A nanobody on the helical face of a DUF835 protein

The surface we look at today is a helix and its surroundings. The helix offers a histidine, a lysine, a tyrosine, a valine and a glutamate. A phenylalanine on a neighboring strand adds a greasy patch, and polar loops frame the rest. The target is a DUF835 domain-containing protein from unclassified Theionarchaea, and the binder is a nanobody that lays its three loops (CDR1, CDR2 and CDR3) across that helix. Everything you hear about structure and outcome is computed, from predicted complexes judged at their interface; nothing here is measured.

Target sequence: MVTIVNLVTQNGGIHSCVGYFSLGLLSLSVIGGFNLGKYFSQSEDDQDTEEYHLKTGNMYLVKGKNAERSYALFADVVDQNEGLLITRKSPHQIKAAYNLTSVTAFWLSQKEEENVLYPTQLHKLAYVISETVSNQKDPVILLDGIEYLIVHNRFEQVLKQLYIIREVLSRHGGILLIPLDPEAFSEKELGFLEKESVPI
Starting nanobody: QVQLQESGGGLVQAGGSLRLSCAVSGITVSTALMYWYRQAPGKQRELVAIITPEGIIDYADSAKGRFTISRDNTKNTVYLQMDNLKPEDTAVYYCNAFFSFKDYWGQGTQVTVSS

The predicted pose of the binder on its target:
Amino acid sequence: MVTIVNLVTQNGGIHSCVGYFSLGLLSLSVIGGFNLGKYFSQSEDDQDTEEYHLKTGNMYLVKGKNAERSYALFADVVDQNEGLLITRKSPHQIKAAYNLTSVTAFWLSQKEEENVLYPTQLHKLAYVISETVSNQKDPVILLDGIEYLIVHNRFEQVLKQLYIIREVLSRHGGILLIPLDPEAFSEKELGFLEKESVPI
Amino acid sequence: QVQLQESGGGLVQAGGSLRLSCAVSGITVSTALMYWYRQAPGKQRELVAIITPEGIIDYADSAKGRFTISRDNTKNTVYLQMDNLKPEDTAVYYCNAFFSFKDYWGQGTQVTVSS
Repeated sequence: MVTIVNLVTQNGGIHSCVGYFSLGLLSLSVIGGFNLGKYFSQSEDDQDTEEYHLKTGNMYLVKGKNAERSYALFADVVDQNEGLLITRKSPHQIKAAYNLTSVTAFWLSQKEEENVLYPTQLHKLAYVISETVSNQKDPVILLDGIEYLIVHNRFEQVLKQLYIIREVLSRHGGILLIPLDPEAFSEKELGFLEKESVPI
Repeated sequence: QVQLQESGGGLVQAGGSLRLSCAVSGITVSTALMYWYRQAPGKQRELVAIITPEGIIDYADSAKGRFTISRDNTKNTVYLQMDNLKPEDTAVYYCNAFFSFKDYWGQGTQVTVSS
């Protein structure tokens, strides 16, 4: 599997990245950004090429049964000095698995450790994302754990924070990737999440 | 070095008012996520109020309508105006700042509300 990701900046620049991963999602349509990559290994087998165009200033729902595609996509496109990982999984294990050792990471968890965001700290979550987009040029951000946030908060509270985050992205740039399993949500919940996001 | 210093606590009769202050040095309050928390004896620390760098304000249900968070950027100070105080508001009140992905805490100020 060959994956091409094109990042489209707010001033029309294109940044392309090339990735080689197994993909479980079917409905992606991607517009431009480019940094031609040398960051993975690949077989020359008969593989399909998938091309993604991620426009800065947007929040993307990455639909799938698990988040592996989102982590792979994130790893392909993030500048390791200028990105943010918020994850339900152990950040240490994820950073090792995807070679993300320099990326700023928060564990979305109830553990009492440094660099943990509690699921009820929705304002802190929005602040961390806002600081990242304000201090970096078009950063890529992964938020894995939207289901966990909804378990610990009213759905409306989570939506309000996502709307605030979308406004910050719209004004400052950057890309937010949100993996989710559509089967974990009601059709109504999914409809609300999709109103302010681009499904991929 | 970041320092937070609370003041304005004390003893007050039920129905009364107090204004807490959190004087901050080492960071600019308008760039931090600023909180008031409280902790009554034998209870867990609980959120009271939040003000974000953008000026978004939120309150715990127990504080809504009675308490007001504000900030004065020229004095680098955050306030909690507490009106119509009740005995159940008795607690140590803490100022907290989240800045550059770190939490900073004040020492706390005691508020005691008597009947």

Residues are counted straight along each chain, not in an antibody numbering scheme. In the starting model, the binder's Leu33 in CDR1 sits against the target's His123, Lys124 and Tyr127. From CDR2, Ile50 and Asp58 meet His123, and Pro53 meets Tyr127. In CDR3, Phe98 lies on Lys124, Tyr127 and Val128, Phe101 reaches Thr104, Phe106, Val128 and Glu131, and Asp103 forms a salt bridge with Lys124. This design is our first current lead, and each mutant is built on the lead of its moment.

1. The first mutant carries serine in place of Ala32, tyrosine in place of Asp58 and methionine in place of Phe99. Seemingly, its predicted affinity for the target, compared with that of the current lead, is far lower, so the lead stays. Asp58 in CDR2 had a hydrogen bond to the target's His123, while Ala32 and Phe99 only brushed Tyr127. In the mutant, the model finds no reliable placement for any of the three. Tyrosine lacks aspartate's negative charge, which may matter beside a histidine, but the three substitutions can't be separated.

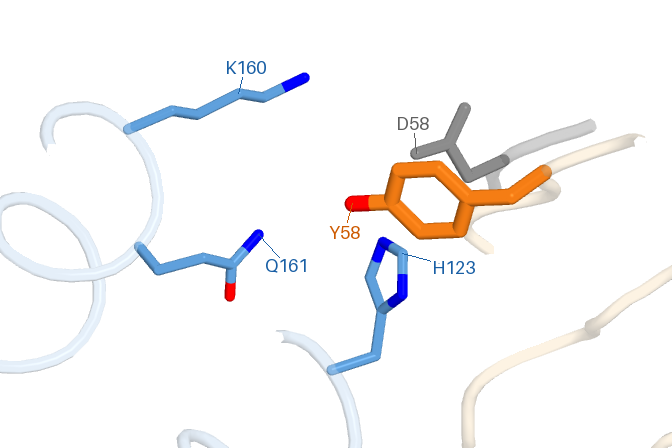
Tyrosine in place of Asp58, near the target's His123, Lys160 and Gln161; the old side chain is gray, the new one orange and the target's residues blue. Only one of the repeated predictions is pictured each time, with dashes for its possible hydrogen bonds; some don't hold up in repeat predictions, and the text doesn't count them.

2. Next come isoleucine in place of Tyr35, proline in place of Phe98 and tyrosine in place of Phe101. With these three, the association with the target seems, in the prediction, to deteriorate badly, and the lead is kept. Phe98 and Phe101 are the two large CDR3 contacts, covering the helix and Phe106, and Tyr35 lightly touches Lys124. None of this survives as a dependable pose. Proline has no aromatic ring to offer Tyr127, a likely part of the trouble, though the blame is shared among three.

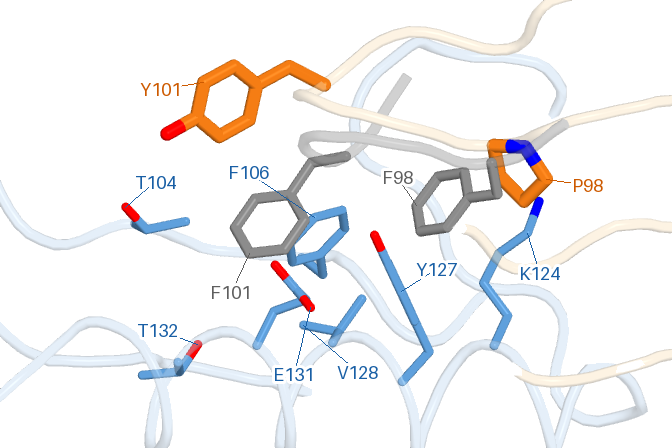
Tyrosine in place of Phe101 and proline in place of Phe98, laid onto the earlier design's pose, with the target's Phe106, Lys124, Tyr127 and Val128 among the residues drawn.

3. Now a single substitution: glutamate in place of Leu33. Checked in silico, it looks like a severe binder downgrade, and the lead doesn't change. Leu33 is the CDR1 residue resting on the target's His123, Lys124 and Tyr127, and with glutamate the predicted interface becomes unreliable. Only one residue differs, so the effect belongs to it. Presumably a charged side chain is a poor substitute for a greasy one here, even with Lys124 nearby.

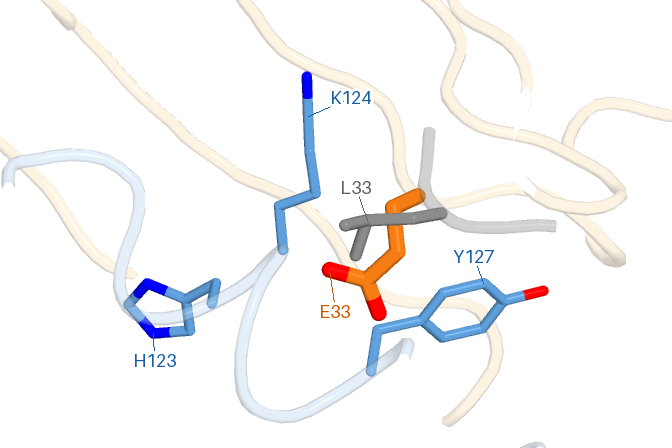
Glutamate in place of Leu33, beside the target's His123, Lys124 and Tyr127.

4. Another single substitution puts glutamine in place of Phe101. The interaction, as modelled, loses strength against the current lead, plainly though not drastically, and the lead remains. Phe101 in CDR3 spans Thr104, Phe106, Val128 and Glu131 on the target; glutamine holds on to Phe106 alone. The likely reason is that a polar, non-aromatic side chain covers this greasy patch less well.

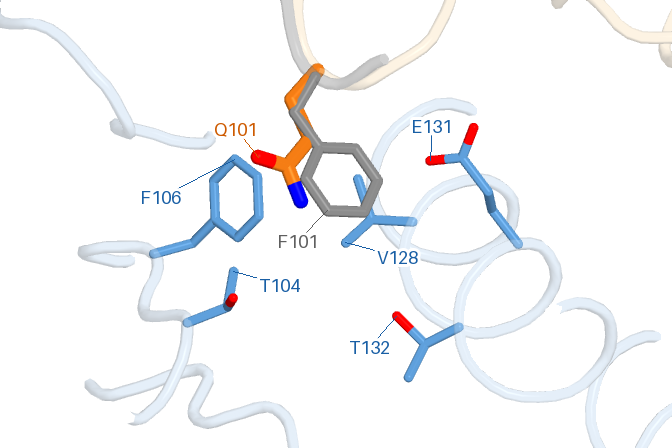
Glutamine in place of Phe101, among the target's Thr104, Phe106, Val128, Glu131 and Thr132.

5. This mutant has serine in place of Asp58, arginine in place of Ser100 and asparagine in place of Asp103. With them in place, predicted binding is weaker than for the current lead, which therefore stands. Ser58 merely grazes His123, where Asp58 had a hydrogen bond. Asn103 carries no charge, so the salt bridge with Lys124 is gone. Residue 100 touches Tyr127 slightly in both versions, and the binder's Thr52 gains a contact with His123. Losing two negative charges near a lysine and a histidine plausibly hurts, but we can't say which loss counts more.

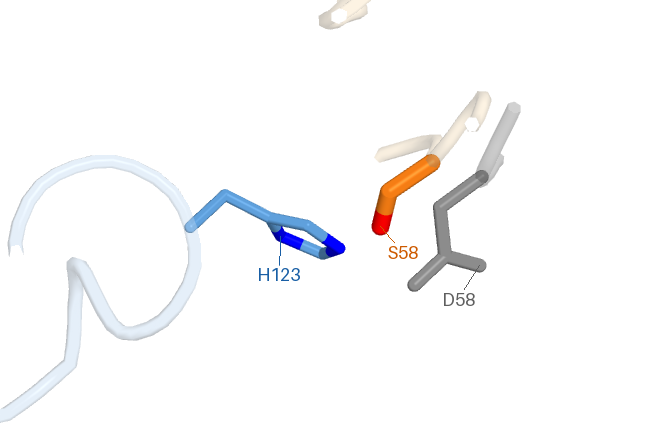
Serine in place of Asp58, facing the target's His123.

6. Here we have leucine in place of Pro53, leucine in place of Asp58 and tyrosine in place of Phe101. Binding affinity following these substitutions turns out much lower in the prediction, and none is carried forward. Pro53 had been sitting on Tyr127, Asp58 bonding to His123 and Phe101 covering the strand and helix; now no placement can be trusted. Leucine can't replace aspartate's hydrogen bond, which may contribute. The tyrosine at 101 can't be judged in this company.

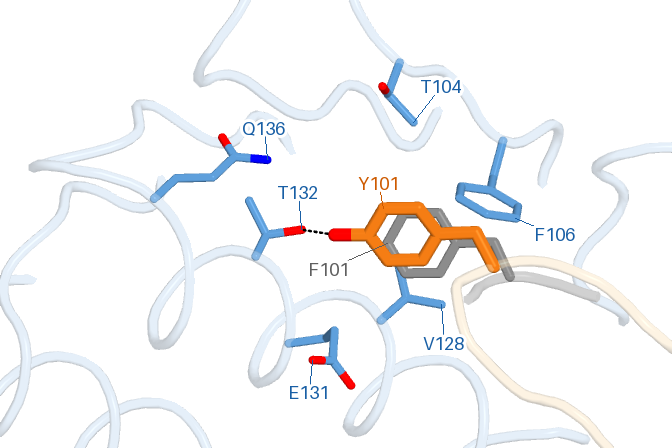
Tyrosine in place of Phe101, with the target's Thr104, Phe106, Val128, Glu131, Thr132 and Gln136.

7. The next mutant combines glycine in place of Ile50, lysine in place of Phe99 and tyrosine in place of Phe101. Seemingly, its predicted affinity for the target, compared with that of the current lead, is higher, so all three are carried forward. Tyr101 still covers Thr104, Phe106 and Val128 and adds a hydrogen bond to Thr132, which phenylalanine, with no hydroxyl, could not make. Lys99 lightly touches Tyr127 and Glu131. Gly50 gives up its contact with His123, but Thr52 and Ile56 now rest there. Asp58 loses its hydrogen bond to His123, while Tyr37, in the framework, gains one to Gln121. The tyrosine is an attractive explanation, not an isolated one.

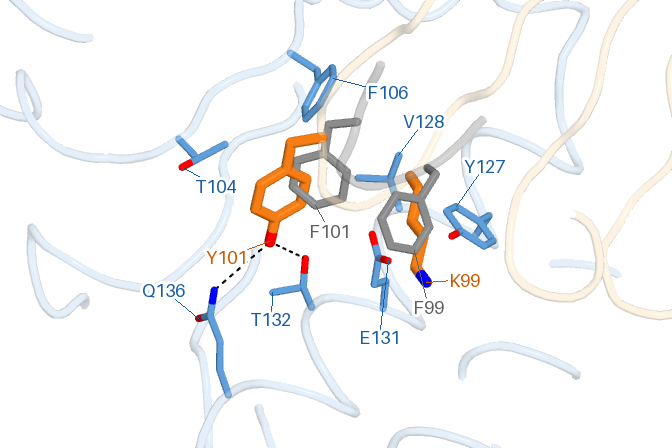
Tyrosine in place of Phe101 and lysine in place of Phe99, with the target's Phe106, Tyr127, Glu131 and Thr132 among the residues drawn.

8. On this new lead we try leucine in place of Pro53, tyrosine in place of Phe98 and arginine in place of Lys99. With this trio, association with the target seems, by prediction, to deteriorate sharply, and the lead holds its place. Phe98 had been packed among Phe106, Lys124, Tyr127 and Val128, and the model now gives no firm position for any of the three. Tyrosine would bring a polar hydroxyl into that greasy setting, a possible cost, but the contacts don't tell us which substitution does the damage.

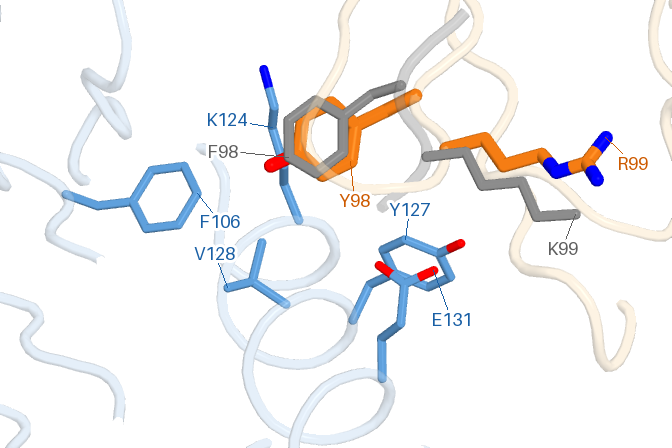
Tyrosine in place of Phe98 and arginine in place of Lys99, near the target's Phe106, Lys124, Tyr127, Val128 and Glu131.

9. Three neighbors in CDR3 change together: glycine in place of Lys99, arginine in place of Ser100 and glycine in place of Tyr101. Checked in silico, the set looks like a heavy binder downgrade, so the lead is retained. Gly101 just touches Asn115, leaving behind Phe106, Val128 and the hydrogen bond to Thr132. Ser100 had a backbone hydrogen bond to Glu131, and Arg100 has no lasting contact. The whole binder shifts, with Tyr35 and Tyr37 finding new partners in Gln121 and Tyr118. Glycine has no side chain to fill the space tyrosine held, which probably matters.

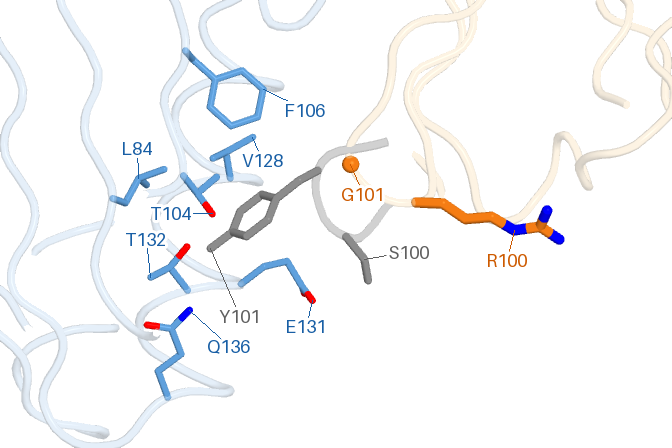
Glycine in place of Tyr101 and arginine in place of Ser100, with the target's Phe106, Val128, Glu131 and Thr132 among the residues drawn.

10. Now valine in place of Thr31, arginine in place of Ser100 and serine in place of Tyr101. The modelled interaction loses strength against the current lead, which stays. Residue 31 no longer makes its backbone hydrogen bond to Tyr127. Arg100 keeps the backbone bond to Glu131, and Ser101 adds another, but of tyrosine's packing only Phe106 is left. New framework contacts with Tyr118 and Glu112 don't make up the difference. Serine is probably too small for this patch, with the valine as a possible accomplice.

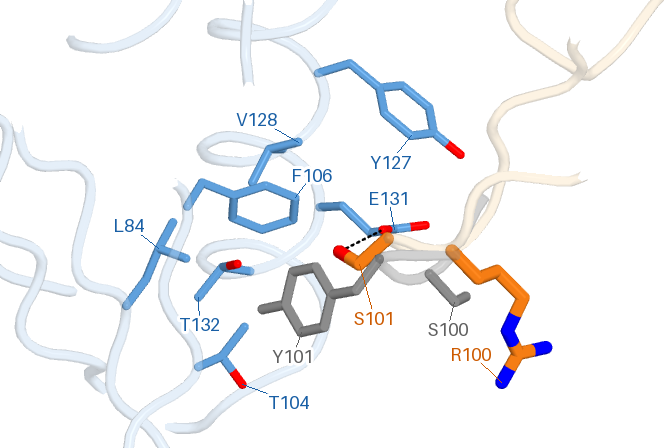
Serine in place of Tyr101 and arginine in place of Ser100, with the target's Phe106, Tyr127, Val128, Glu131 and Thr132 among the residues drawn.

11. This mutant takes leucine in place of Tyr35, leucine in place of Phe98 and serine in place of Lys99. With all three in place, predicted binding is far weaker than for the current lead, and we go back to that lead. Tyr35 was lightly touching Gln121 and Lys124, and Phe98 was packed against the helix. Neither position keeps a believable pose. Two aromatic rings are lost at once, and leucine, though greasy, may not replace them.

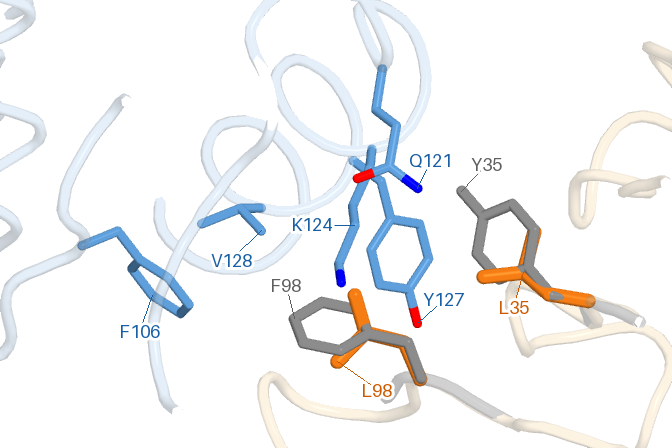
Leucine in place of Phe98 and leucine in place of Tyr35, laid onto the earlier design's pose, with the target's Phe106, Gln121, Lys124, Tyr127 and Val128.

12. We follow with leucine in place of Phe98, arginine in place of Tyr101 and asparagine in place of Asp103. Binding affinity following this combination turns out much lower in the computation, and the lead is unchanged. It disturbs the packing of Phe98, the mixed contacts of Tyr101 and the salt bridge from Asp103 to Lys124, and no trustworthy interface is left. Arginine adds positive charge while asparagine removes negative charge, an unpromising trade beside a lysine, but the shares can't be divided.

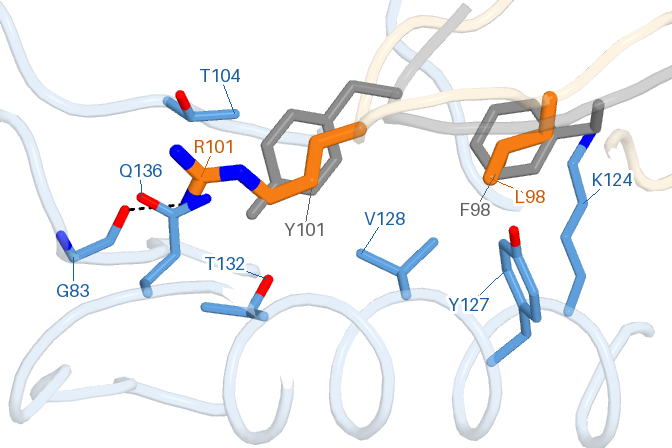
Arginine in place of Tyr101 and leucine in place of Phe98, with the target's Lys124, Tyr127, Val128 and Thr132 among the residues drawn.

13. A single substitution again: histidine in place of Pro53. Seemingly, this mutant's predicted affinity for the target, compared with that of the current lead, is higher, and histidine is carried forward. His53, in CDR2, stays on Tyr127, where proline was; two aromatic rings meeting there may be the advantage. Around it, Tyr35 settles on Lys124, Tyr37 on Tyr118, and Arg45 makes a backbone hydrogen bond to Glu112. The backbone bonds from Thr31 and Ser100 disappear, as does Tyr101's contact with Thr104, so the gain comes with some rearrangement.

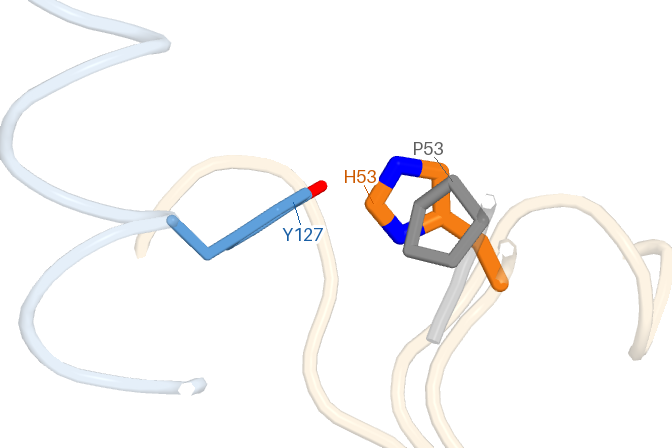
Histidine in place of Pro53, against the target's Tyr127.

14. Back to CDR1, with tyrosine in place of Leu33. With this substitution, association with the target seems, in the model, to deteriorate, and leucine is kept. The contacts don't explain it. Tyr33 touches Lys124 and Tyr127 as leucine did, adds His123, and Arg45 even gains a backbone hydrogen bond to Tyr118. It's a useful caution: a longer list of contacts isn't always a better predicted interface.

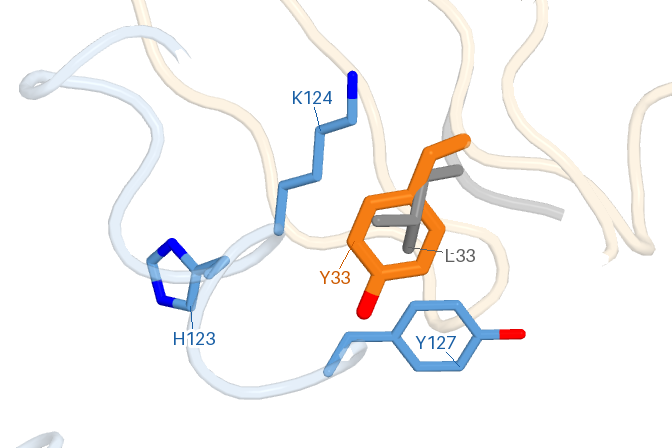
Tyrosine in place of Leu33, beside the target's His123, Lys124 and Tyr127.

15. Next, asparagine in place of Tyr35, proline in place of Ser100 and asparagine in place of Asp103. Checked in silico, the combination looks like a drastic binder downgrade, and the lead survives. Tyr35 had been resting on Gln121 and Lys124, and Asp103 was bridged to that same lysine. Both now lack a dependable position. Asparagine offers neither tyrosine's ring nor aspartate's charge, so Lys124 probably loses partners on two sides.

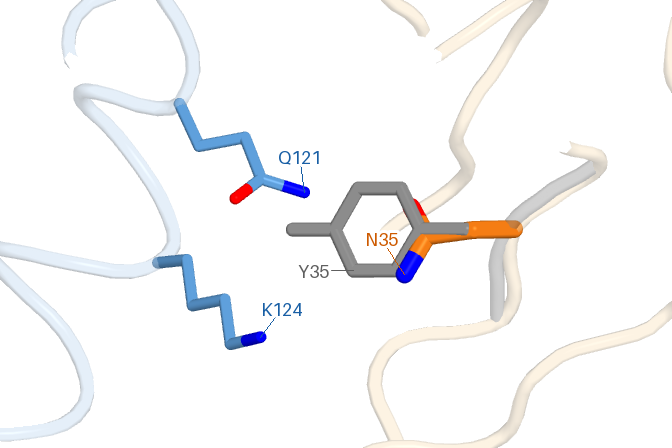
Asparagine in place of Tyr35, laid onto the earlier design's pose, near the target's Gln121 and Lys124.

16. This one has glutamine in place of Leu33, isoleucine in place of Thr52 and proline in place of Tyr101. The interaction, as predicted, loses a great deal of strength against the current lead, and nothing is carried forward. Leu33 sat on Lys124 and Tyr127, Thr52 on His123, and Tyr101 on Phe106 and Val128 with its hydrogen bond to Thr132. The model can no longer place these residues with confidence. Proline has neither ring nor hydroxyl to match tyrosine, one plausible cause among three.

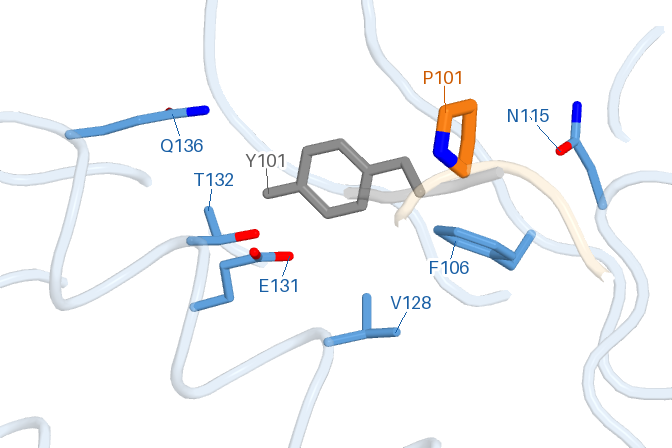
Proline in place of Tyr101, with the target's Phe106, Asn115, Val128, Glu131, Thr132 and Gln136.

17. Finally, tryptophan in place of Tyr35, threonine in place of Lys99 and threonine in place of Ser100. With these in place, predicted binding is far weaker than for the current lead, which stays as it is. Trp35 keeps Gln121 but loses Lys124. Thr99 grazes Tyr127 just as lysine did, and Thr100 drops the slight touch serine had. Those are small changes for so large a fall, and the contacts don't account for it.

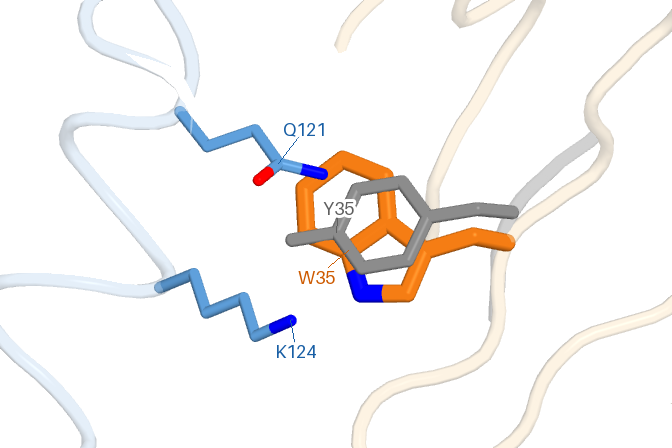
Tryptophan in place of Tyr35, near the target's Gln121 and Lys124.

The best design overall is therefore the lead from mutant 13: the starting nanobody with Gly50, His53, Lys99 and Tyr101. It is predicted to be far better than the start.

Best design: QVQLQESGGGLVQAGGSLRLSCAVSGITVSTALMYWYRQAPGKQRELVAGITHEGIIDYADSAKGRFTISRDNTKNTVYLQMDNLKPEDTAVYYCNAFKSYKDYWGQGTQVTVSS

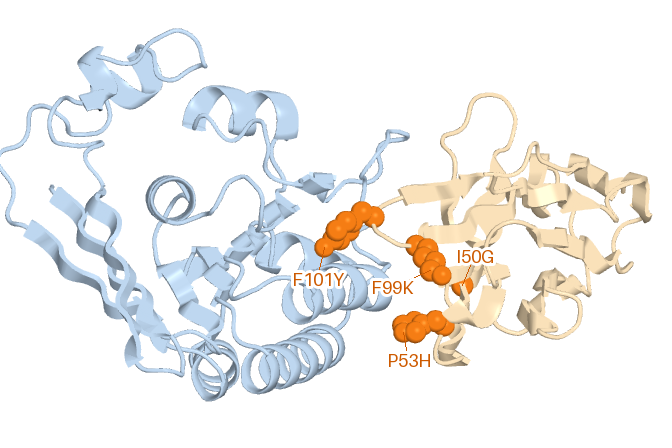
The whole final complex, with the target in pale blue, the binder in pale orange and the side chains that differ from the start as orange spheres.

So what does this target want from a binder? The predictions favor a largely aromatic CDR3. At position 98, phenylalanine covers Phe106, Lys124, Tyr127 and Val128; proline, tyrosine and leucine all accompany steep losses, though never alone. At 101, they favor tyrosine, which pairs greasy contact with a hydrogen bond to Thr132. Glutamine is worse than phenylalanine there on its own, and glycine, serine, arginine and proline all appear in losing combinations.

For Lys124, keep the negative charge of Asp103; asparagine turns up only in mutants that lose ground, always with other changes. At 33, keep leucine: glutamate and tyrosine each do worse alone. At 35, tyrosine is the safer choice, since every replacement comes with a large loss, again in company.

In CDR2, histidine at 53 is the one gain pinned to a single substitution, while leucine there appears only in failing combinations. His123 is met by Thr52 and Ile56, so Ile50 seems dispensable. Asp58 is less clear: its replacements accompany losses, yet the best design does without its hydrogen bond. Above all, avoid trading the central aromatic and greasy side chains for small or charged ones, and test changes singly where you can, because most of these lessons still carry the doubt of substitutions made together.